Substitutions in a minibinder for a Methyloversatilis DUF1826 protein

The surface this binder covers on the DUF1826 domain-containing protein from Methyloversatilis is built mostly from beta strands. They offer backbone for hydrogen bonding and a spread of aromatic and aliphatic side chains, with charged residues among them. The 75-residue binder starts out with two strands paired to the target's and two helices lying against it.

Target sequence: MHVDHVTLRLITTWRGPGTEWLDEAGTDRRLLGSDHVIRERAAVHRANTGDILILKGERWPGNSGLGAVHRSPPAEGTQQRRVLFACDAVW

Starting binder: MHHLQVLRIRPDPEYRRQQRKVAAAVDNDPAKAEAYQQELARMSIARFRRPLSDDNLAEGVRFIPRISINGNGLD

Modelled complex:
């Protein structure tokens, strides 16, 4: 689980499992980088393939320490390739 | 109160069709990814305008598109 250090990022998975994110209540930000960041599994959400996510980053105005906590879904190994599109809005 | 950190938008059917078409093309020939990035950035910008317009940030924004195979490093 990590946060982006940009202002705003659009992410959409065109093929394969979607990006996972945590709601704030289920996030222990002190533990970013480990599985313990997740207070409970029910706080983990996953986008459907094709869904468009807009993720606020740490550089969004007033958002330091609040960036969207997210991760790639578990890897499928040698399965069909995951195809992902991202677009950063930068200022 | 906090604004939502994550906004989820369902793609309209035409956008979803383009997603599938490009995914198949890029999977078959990864070098085509860059050719599609500019077109898809244009199609995606409208989705940014909803949150950016609410925050009055649209006028100076640069858009930097990326396509990834296997998803590493983007999410």
């Amino acid at each position: 689980m990590h946060v982006d250090h940009v202002t705003l990022r659009l992410i959409t998975t065109w093929r394969g499992p979607g990006t996972e994110w945590l709601d704030e209540a289920g996030t222990d930000r002190r533990l970013l980088g480990s599985d313990h960041v997740i207070r409970e599994r029910a706080a983990v959400h996953r986008a459907n393939t094709g869904d468009i996510l807009i993720l606020k980053g740490e550089r969004w105005p007033g958002n330091s320490g609040l960036g969207a906590v997210h991760r790639s879904p578990p890897a499928e190994g040698t399965q069909q390739r995951r195809v992902l599109f991202a677009c950063d809005a930068v200022w | 109160m906090h604004h939502l950190q994550v906004l989820r938008i369902r793609p309209d059917p035409e956008y979803r069709r383009q997603q599938r078409k490009v995914a198949a093309a890029v999977d078959n020939d990864p070098a085509k990814a860059e050719a599609y990035q500019q077109e898809l950035a244009r199609m995606s910008i409208a989705r940014f305008r909803r949150p950016l317009s609410d925050d009055n940030l649209a006028e100076g924004v640069r858009f930097i598109p990326r396509i990834s195979i296997n998803g590493n490093g983007l999410d």

All structures and binding changes here are computed by a model that predicts and rates each variant's interface, and none is measured. Each mutant is made from the running best and compared with it. Target residues are always labelled as such, and all others belong to the binder.

1. How does D55M+D75E compare with the starting design in affinity? Prediction: it matches it closely. In the second helix, M55 reaches target L8, I54 and W60, where D55 had no stable partner. At the C-terminus, E75 keeps the salt bridge to target R82 but gives up a backbone hydrogen bond to target S72. Gains and losses may cancel, and the start remains the running best.

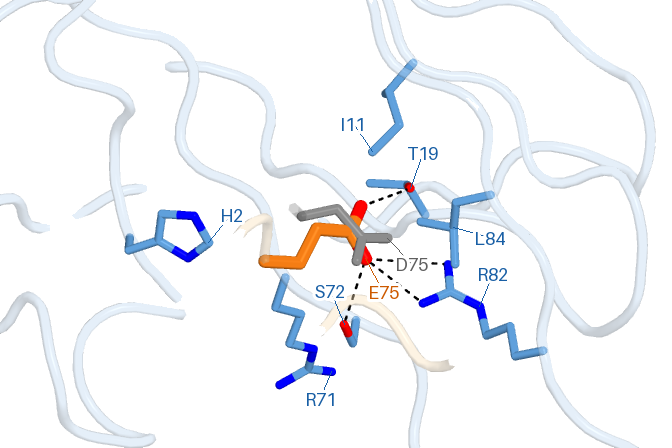
D75E near target T19, S72 and R82, with the old side chain gray, the new one orange and target residues blue. Only one of the repeated predictions is pictured each time, with dashes for its possible hydrogen bonds; the discussion ignores those that don't recur across predictions.

2. Would binding suffer with R8D+D27N+P65M? Prediction: yes, severely. Beforehand, R8 in the first strand forms a salt bridge with target D51, loop residue D27 forms one with target R15, and P65 in the second strand rests on target F85. The mutant cannot be placed reliably, so its contacts are unknown. Repulsion between D8 and target D51 is one plausible contributor.

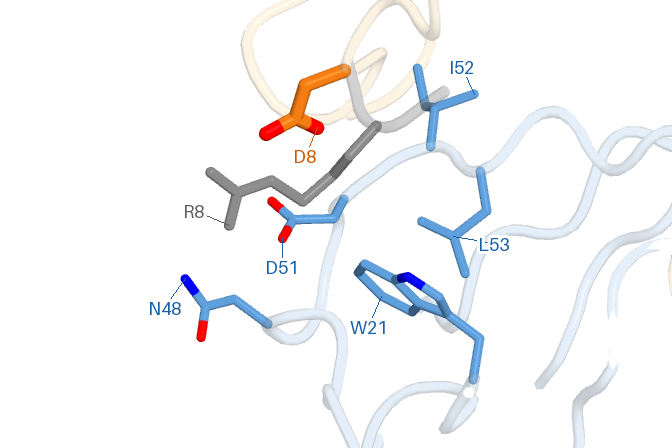
R8D near target W21, D51 and L53, with the mutant laid onto the earlier design's pose.

3. After R10H+P51A+F63H, how well does the binder bind? Prediction: probably far better than before. In the loop after the first strand, H10 hydrogen-bonds to target D51, which R10 only brushed. Position 51 in the second helix makes little contact either way, and H63 in the second strand keeps target C87 but loses target A89. Elsewhere, Y15 and Q19 gain hydrogen bonds to target W14. No one substitution can take the credit, and all three are carried forward.

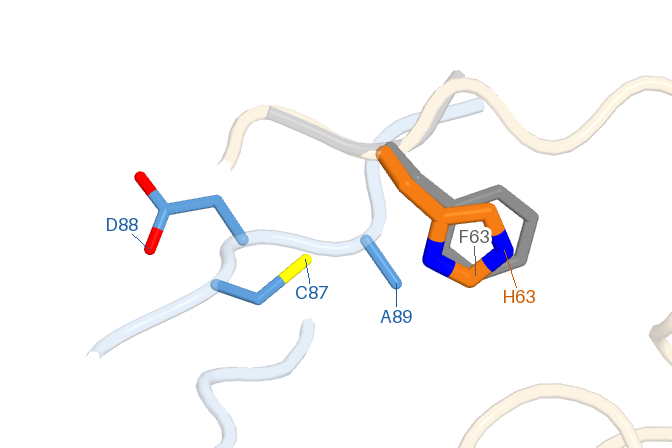
F63H beside target C87, D88 and A89.

4. Would L7M+R8N+L57Y make the binder better? Prediction: probably not; it looks unchanged. In the first strand, M7 holds target I54 as leucine did, and N8 still lies against target W21 and L53. Loop residue Y57 keeps leucine's contacts with target W60 and W91. The salt bridge from position 8 to target D51 disappears, which suggests it is dispensable here.

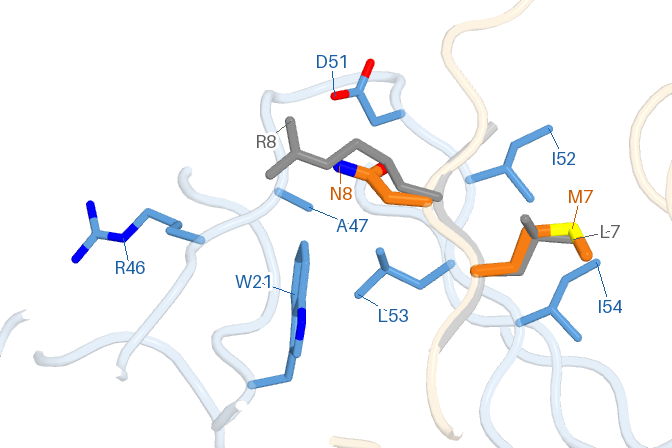
R8N and L7M with target W21, D51, L53 and I54.

5. Is H63F+I64L expected to keep, gain or lose binding? Prediction: it is likely to gain. Both positions lie in the second strand. Restoring F63 recovers the contact with target A89, while L64 keeps the backbone bond to target D88 and adds packing against target V90. L52 and L57 also pick up contacts with target W91. Fuller hydrophobic coverage of this stretch may explain the gain, and the pair joins the running best.

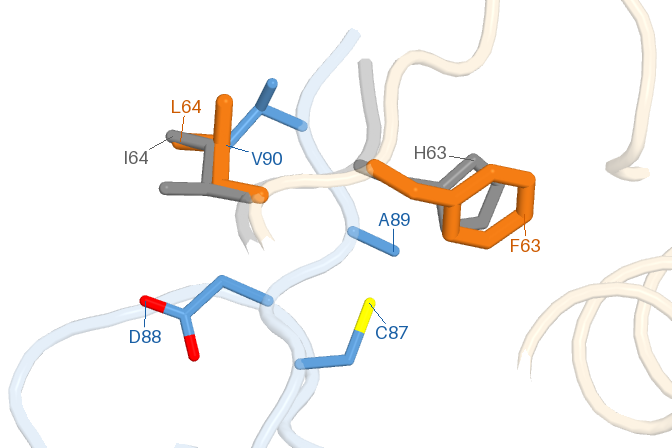
I64L and H63F along target C87, D88, A89 and V90.

6. How does Q5K+D75N compare with the running best in affinity? Prediction: it falls short. Just before the first strand, K5 loses glutamine's hydrogen bond to target N63 and brings a positive charge near target R29. N75 holds none of aspartate's contacts, which included hydrogen bonds to target T19 and S72 and the salt bridge to target R82. Either end of the binder could be responsible.

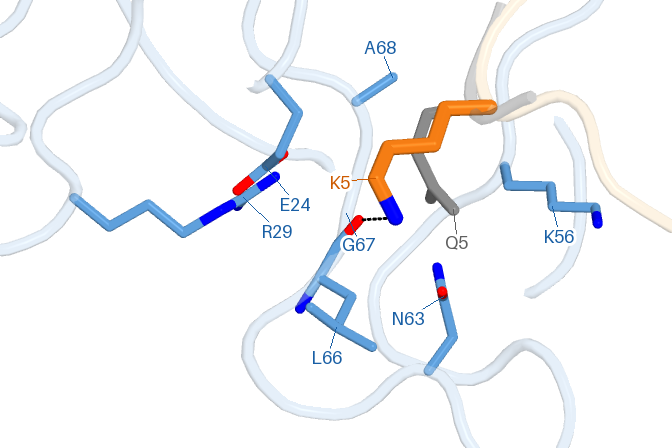
Q5K among target E24, R29, K56 and N63.

7. If A23G+R62H+I67V were made, would binding suffer? Prediction: yes, it would. A23 in the first helix sat against target R15, whereas G23 hardly reaches it, and glycine also tends to destabilize helices. In the second strand, H62 keeps the backbone bond to target V90 but loses the packing, while V67 still meets target W14 and F85. The losses at 23 and 62 seem the likelier causes.

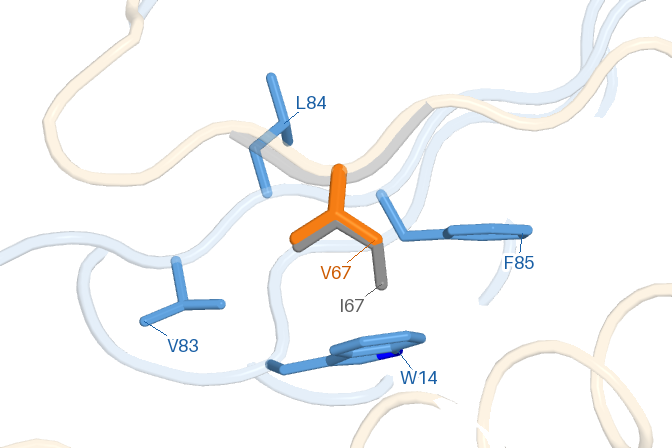
I67V beside target W14 and F85.

8. How well does the binder bind after L7A+S44R? Prediction: probably far less well. A7 keeps its backbone bond to target I54 but no longer packs against it. In the second helix, R44 touches target I52 as well as serine's partner, target F85, and Y15 loses its own contact with target I52. Stripping hydrophobic packing and crowding a charge into a nonpolar patch could both be costly.

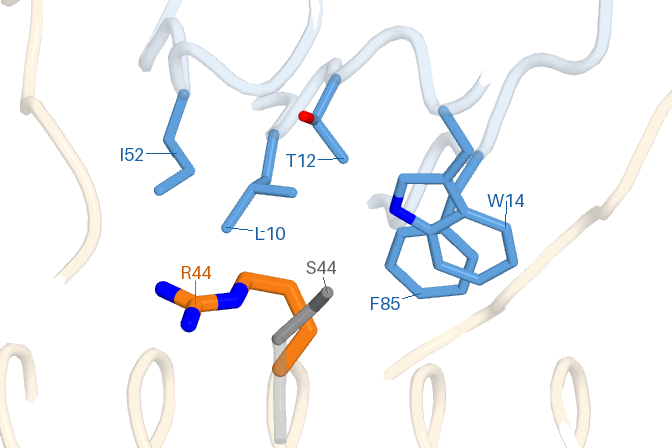
S44R among target W14, I52 and F85.

9. Would P11A+L40M improve the binder? Prediction: probably not; binding looks the same. Loop residue A11 rests on target G50 as proline did, and M40 in the second helix takes over leucine's contact with target W14. Both stay nonpolar and keep their partners, which may be why they are tolerated.

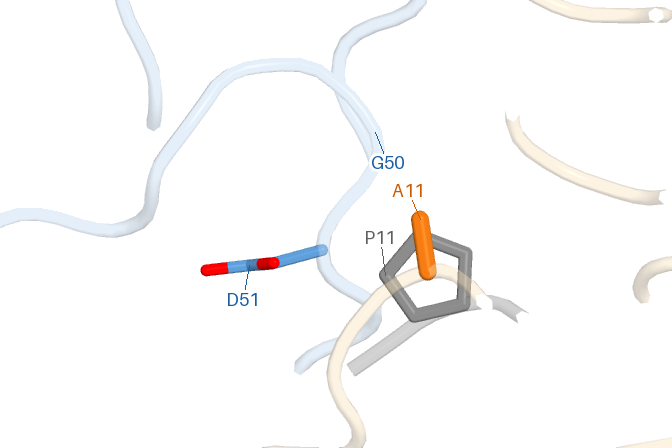
P11A next to target G50 and D51.

10. Should P11L+Y15D+D27S keep, gain or lose binding? Prediction: it is likely to lose a great deal. Y15 in the first helix hydrogen-bonded to target W14 and covered target I52, and D15 does neither. S27 trades salt bridges with target R15 and R81 for a hydrogen bond to the former. L11 adds contact with target I52, apparently too little to offset losing both the ring and the charge pairing.

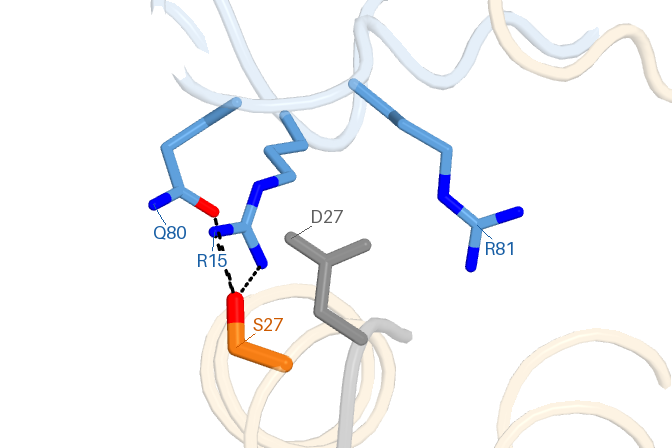
D27S near target R15, Q80 and R81.

11. How does the affinity of G60L+N70F+D75E compare with the running best? Prediction: it falls far short. Loop position 60 only grazes the target before and after. F70, just past the second strand, shifts its packing from target R81 to target R82 and L84, while L74 loses target L84 and E75 makes no lasting contact. Glutamate stayed attached in mutant 1, so F70 may be displacing the tail, though the backgrounds also differ.

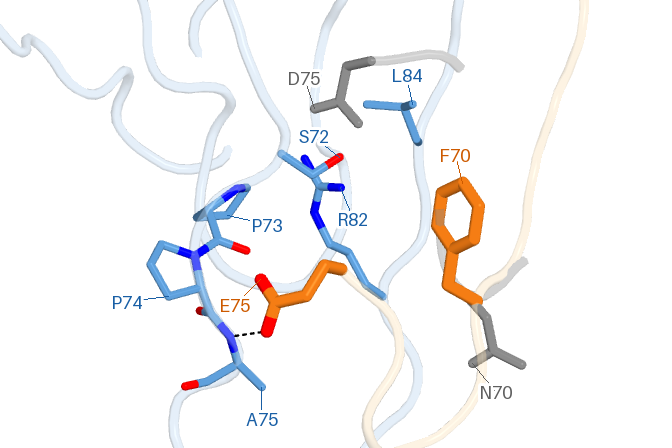
D75E and N70F near target S72, R82 and L84, with the old binder laid onto the new pose.

12. Would L7F+I45V+S68Q hurt binding? Prediction: no, it should hold steady. F7 preserves both the backbone bond and the packing with target I54, as methionine did. Position 45 in the second helix stays at the margin of the interface. Q68 in the second strand, like serine, binds target L84 through the backbone, so its side chain may matter little.

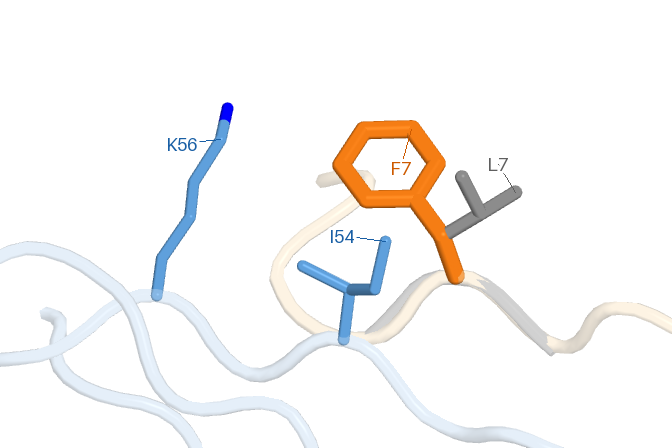
L7F beside target I54 and K56.

13. With H10R+P11A, how well does the binder bind? Prediction: probably about as well as before. R10 gives up histidine's hydrogen bond to target D51, but the backbone of A11 forms one to the same residue. Either the new bond compensates, or the H10 bond contributed little to the gain in mutant 3.

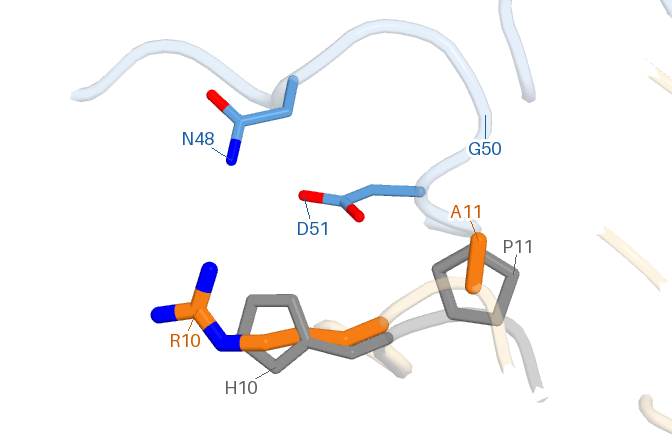
P11A and H10R with target N48, G50 and D51.

14. Does H10K+R62K+L64R make a better binder? Prediction: probably not; it looks level. K10 loses the hydrogen bond to target D51, and K62 keeps only its backbone bond to target V90. R64 retains leucine's contacts with target D88 and V90, presumably packing through its aliphatic stem. Since packing at 62 is lost here without apparent cost, it becomes a weaker explanation for mutant 7.

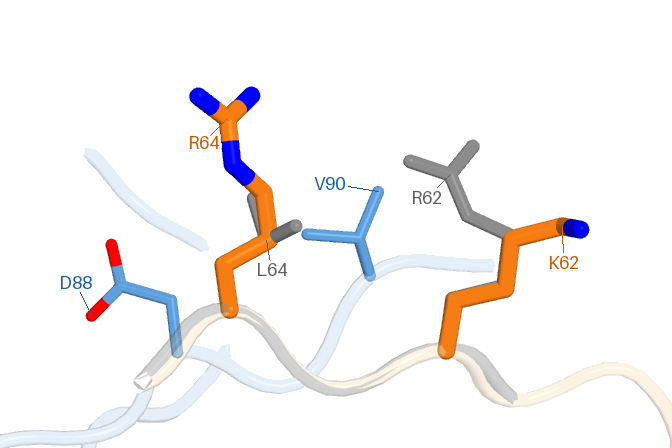
L64R and R62K beside target D88 and V90.

15. Is Q5Y+R66E+S68E likely to keep, gain or lose binding? Prediction: it is likely to lose. Y5 turns toward target D23 and E24, giving up the hydrogen bond to target N63 and the packing on target K56 and L66. In the second strand, E66 and E68 keep the backbone bonds to target A86 and L84. The contacts point to position 5, although the added negative charge may also count.

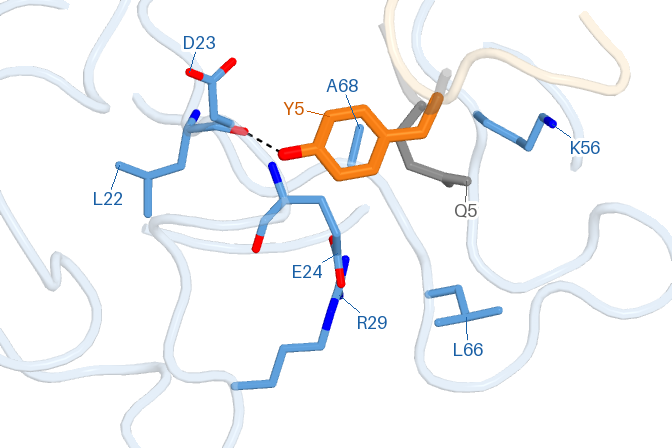
Q5Y among target D23, E24, K56 and A68.

16. Would binding suffer after Q19M+Q37I+F63V? Prediction: yes, it would weaken. M19 in the first helix still lies on target W14 but cannot replace glutamine's hydrogen bond to that residue's backbone. I37 in the second helix keeps its contact with the same tryptophan, and the smaller V63 no longer reaches target A89. Either loss could contribute.

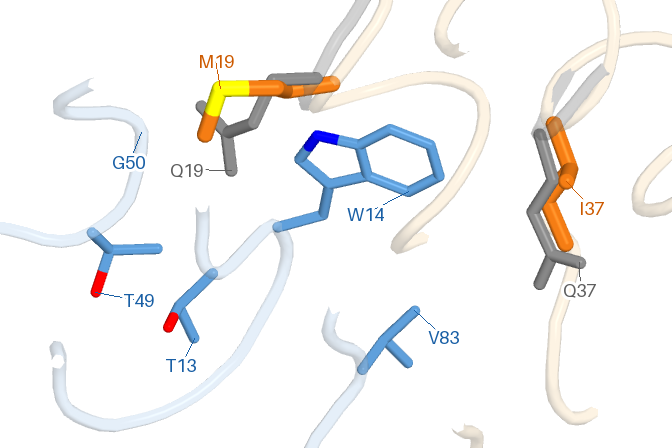
Q19M and Q37I around target W14, T49 and G50.

The best design overall is mutant 5, which differs from the start by R10H+P51A+I64L. It is predicted to bind far better than the start, with a confidently modelled interface, although the contacts do not fully explain the size of the gain.

Final binder: MHHLQVLRIHPDPEYRRQQRKVAAAVDNDPAKAEAYQQELARMSIARFRRALSDDNLAEGVRFLPRISINGNGLD

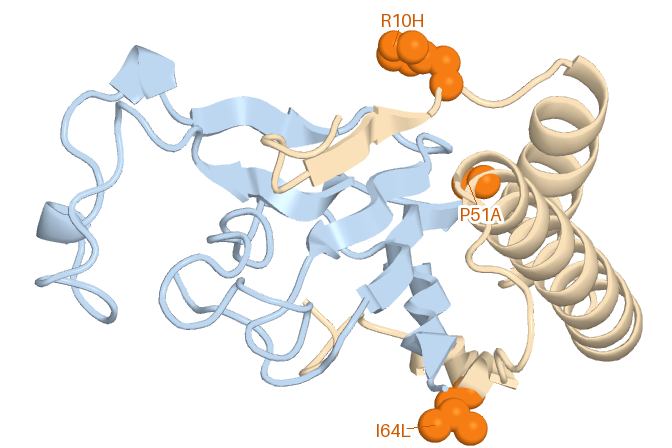
The final complex, with the target pale blue, the binder pale orange and side chains that differ from the start as orange spheres.

So what does this target want? The predictions favor a binder that pairs backbone with it on two fronts: positions 5 to 9 along target I52 to K56, and positions 62 to 70 along target R82 to V90. Position 7 appears to need a sizeable hydrophobic side chain (leucine, methionine or phenylalanine), position 63 does best with phenylalanine, and position 5 with glutamine. Around target W14, I52 and F85, the favored set is an aromatic Y15, a hydrogen-bonding Q19 and a small S44. Acidic residues at 27 and 75 suit the nearby target arginines, while positions 10 and 64 accept varied side chains.

Because the substitutions come in groups, the things to avoid are inferences too. The predictions disfavor aspartate at 8 or 15, alanine at 7, glycine at 23, a long charged side chain at 44, and changes that detach the C-terminal tail, possibly including a bulky ring at 70.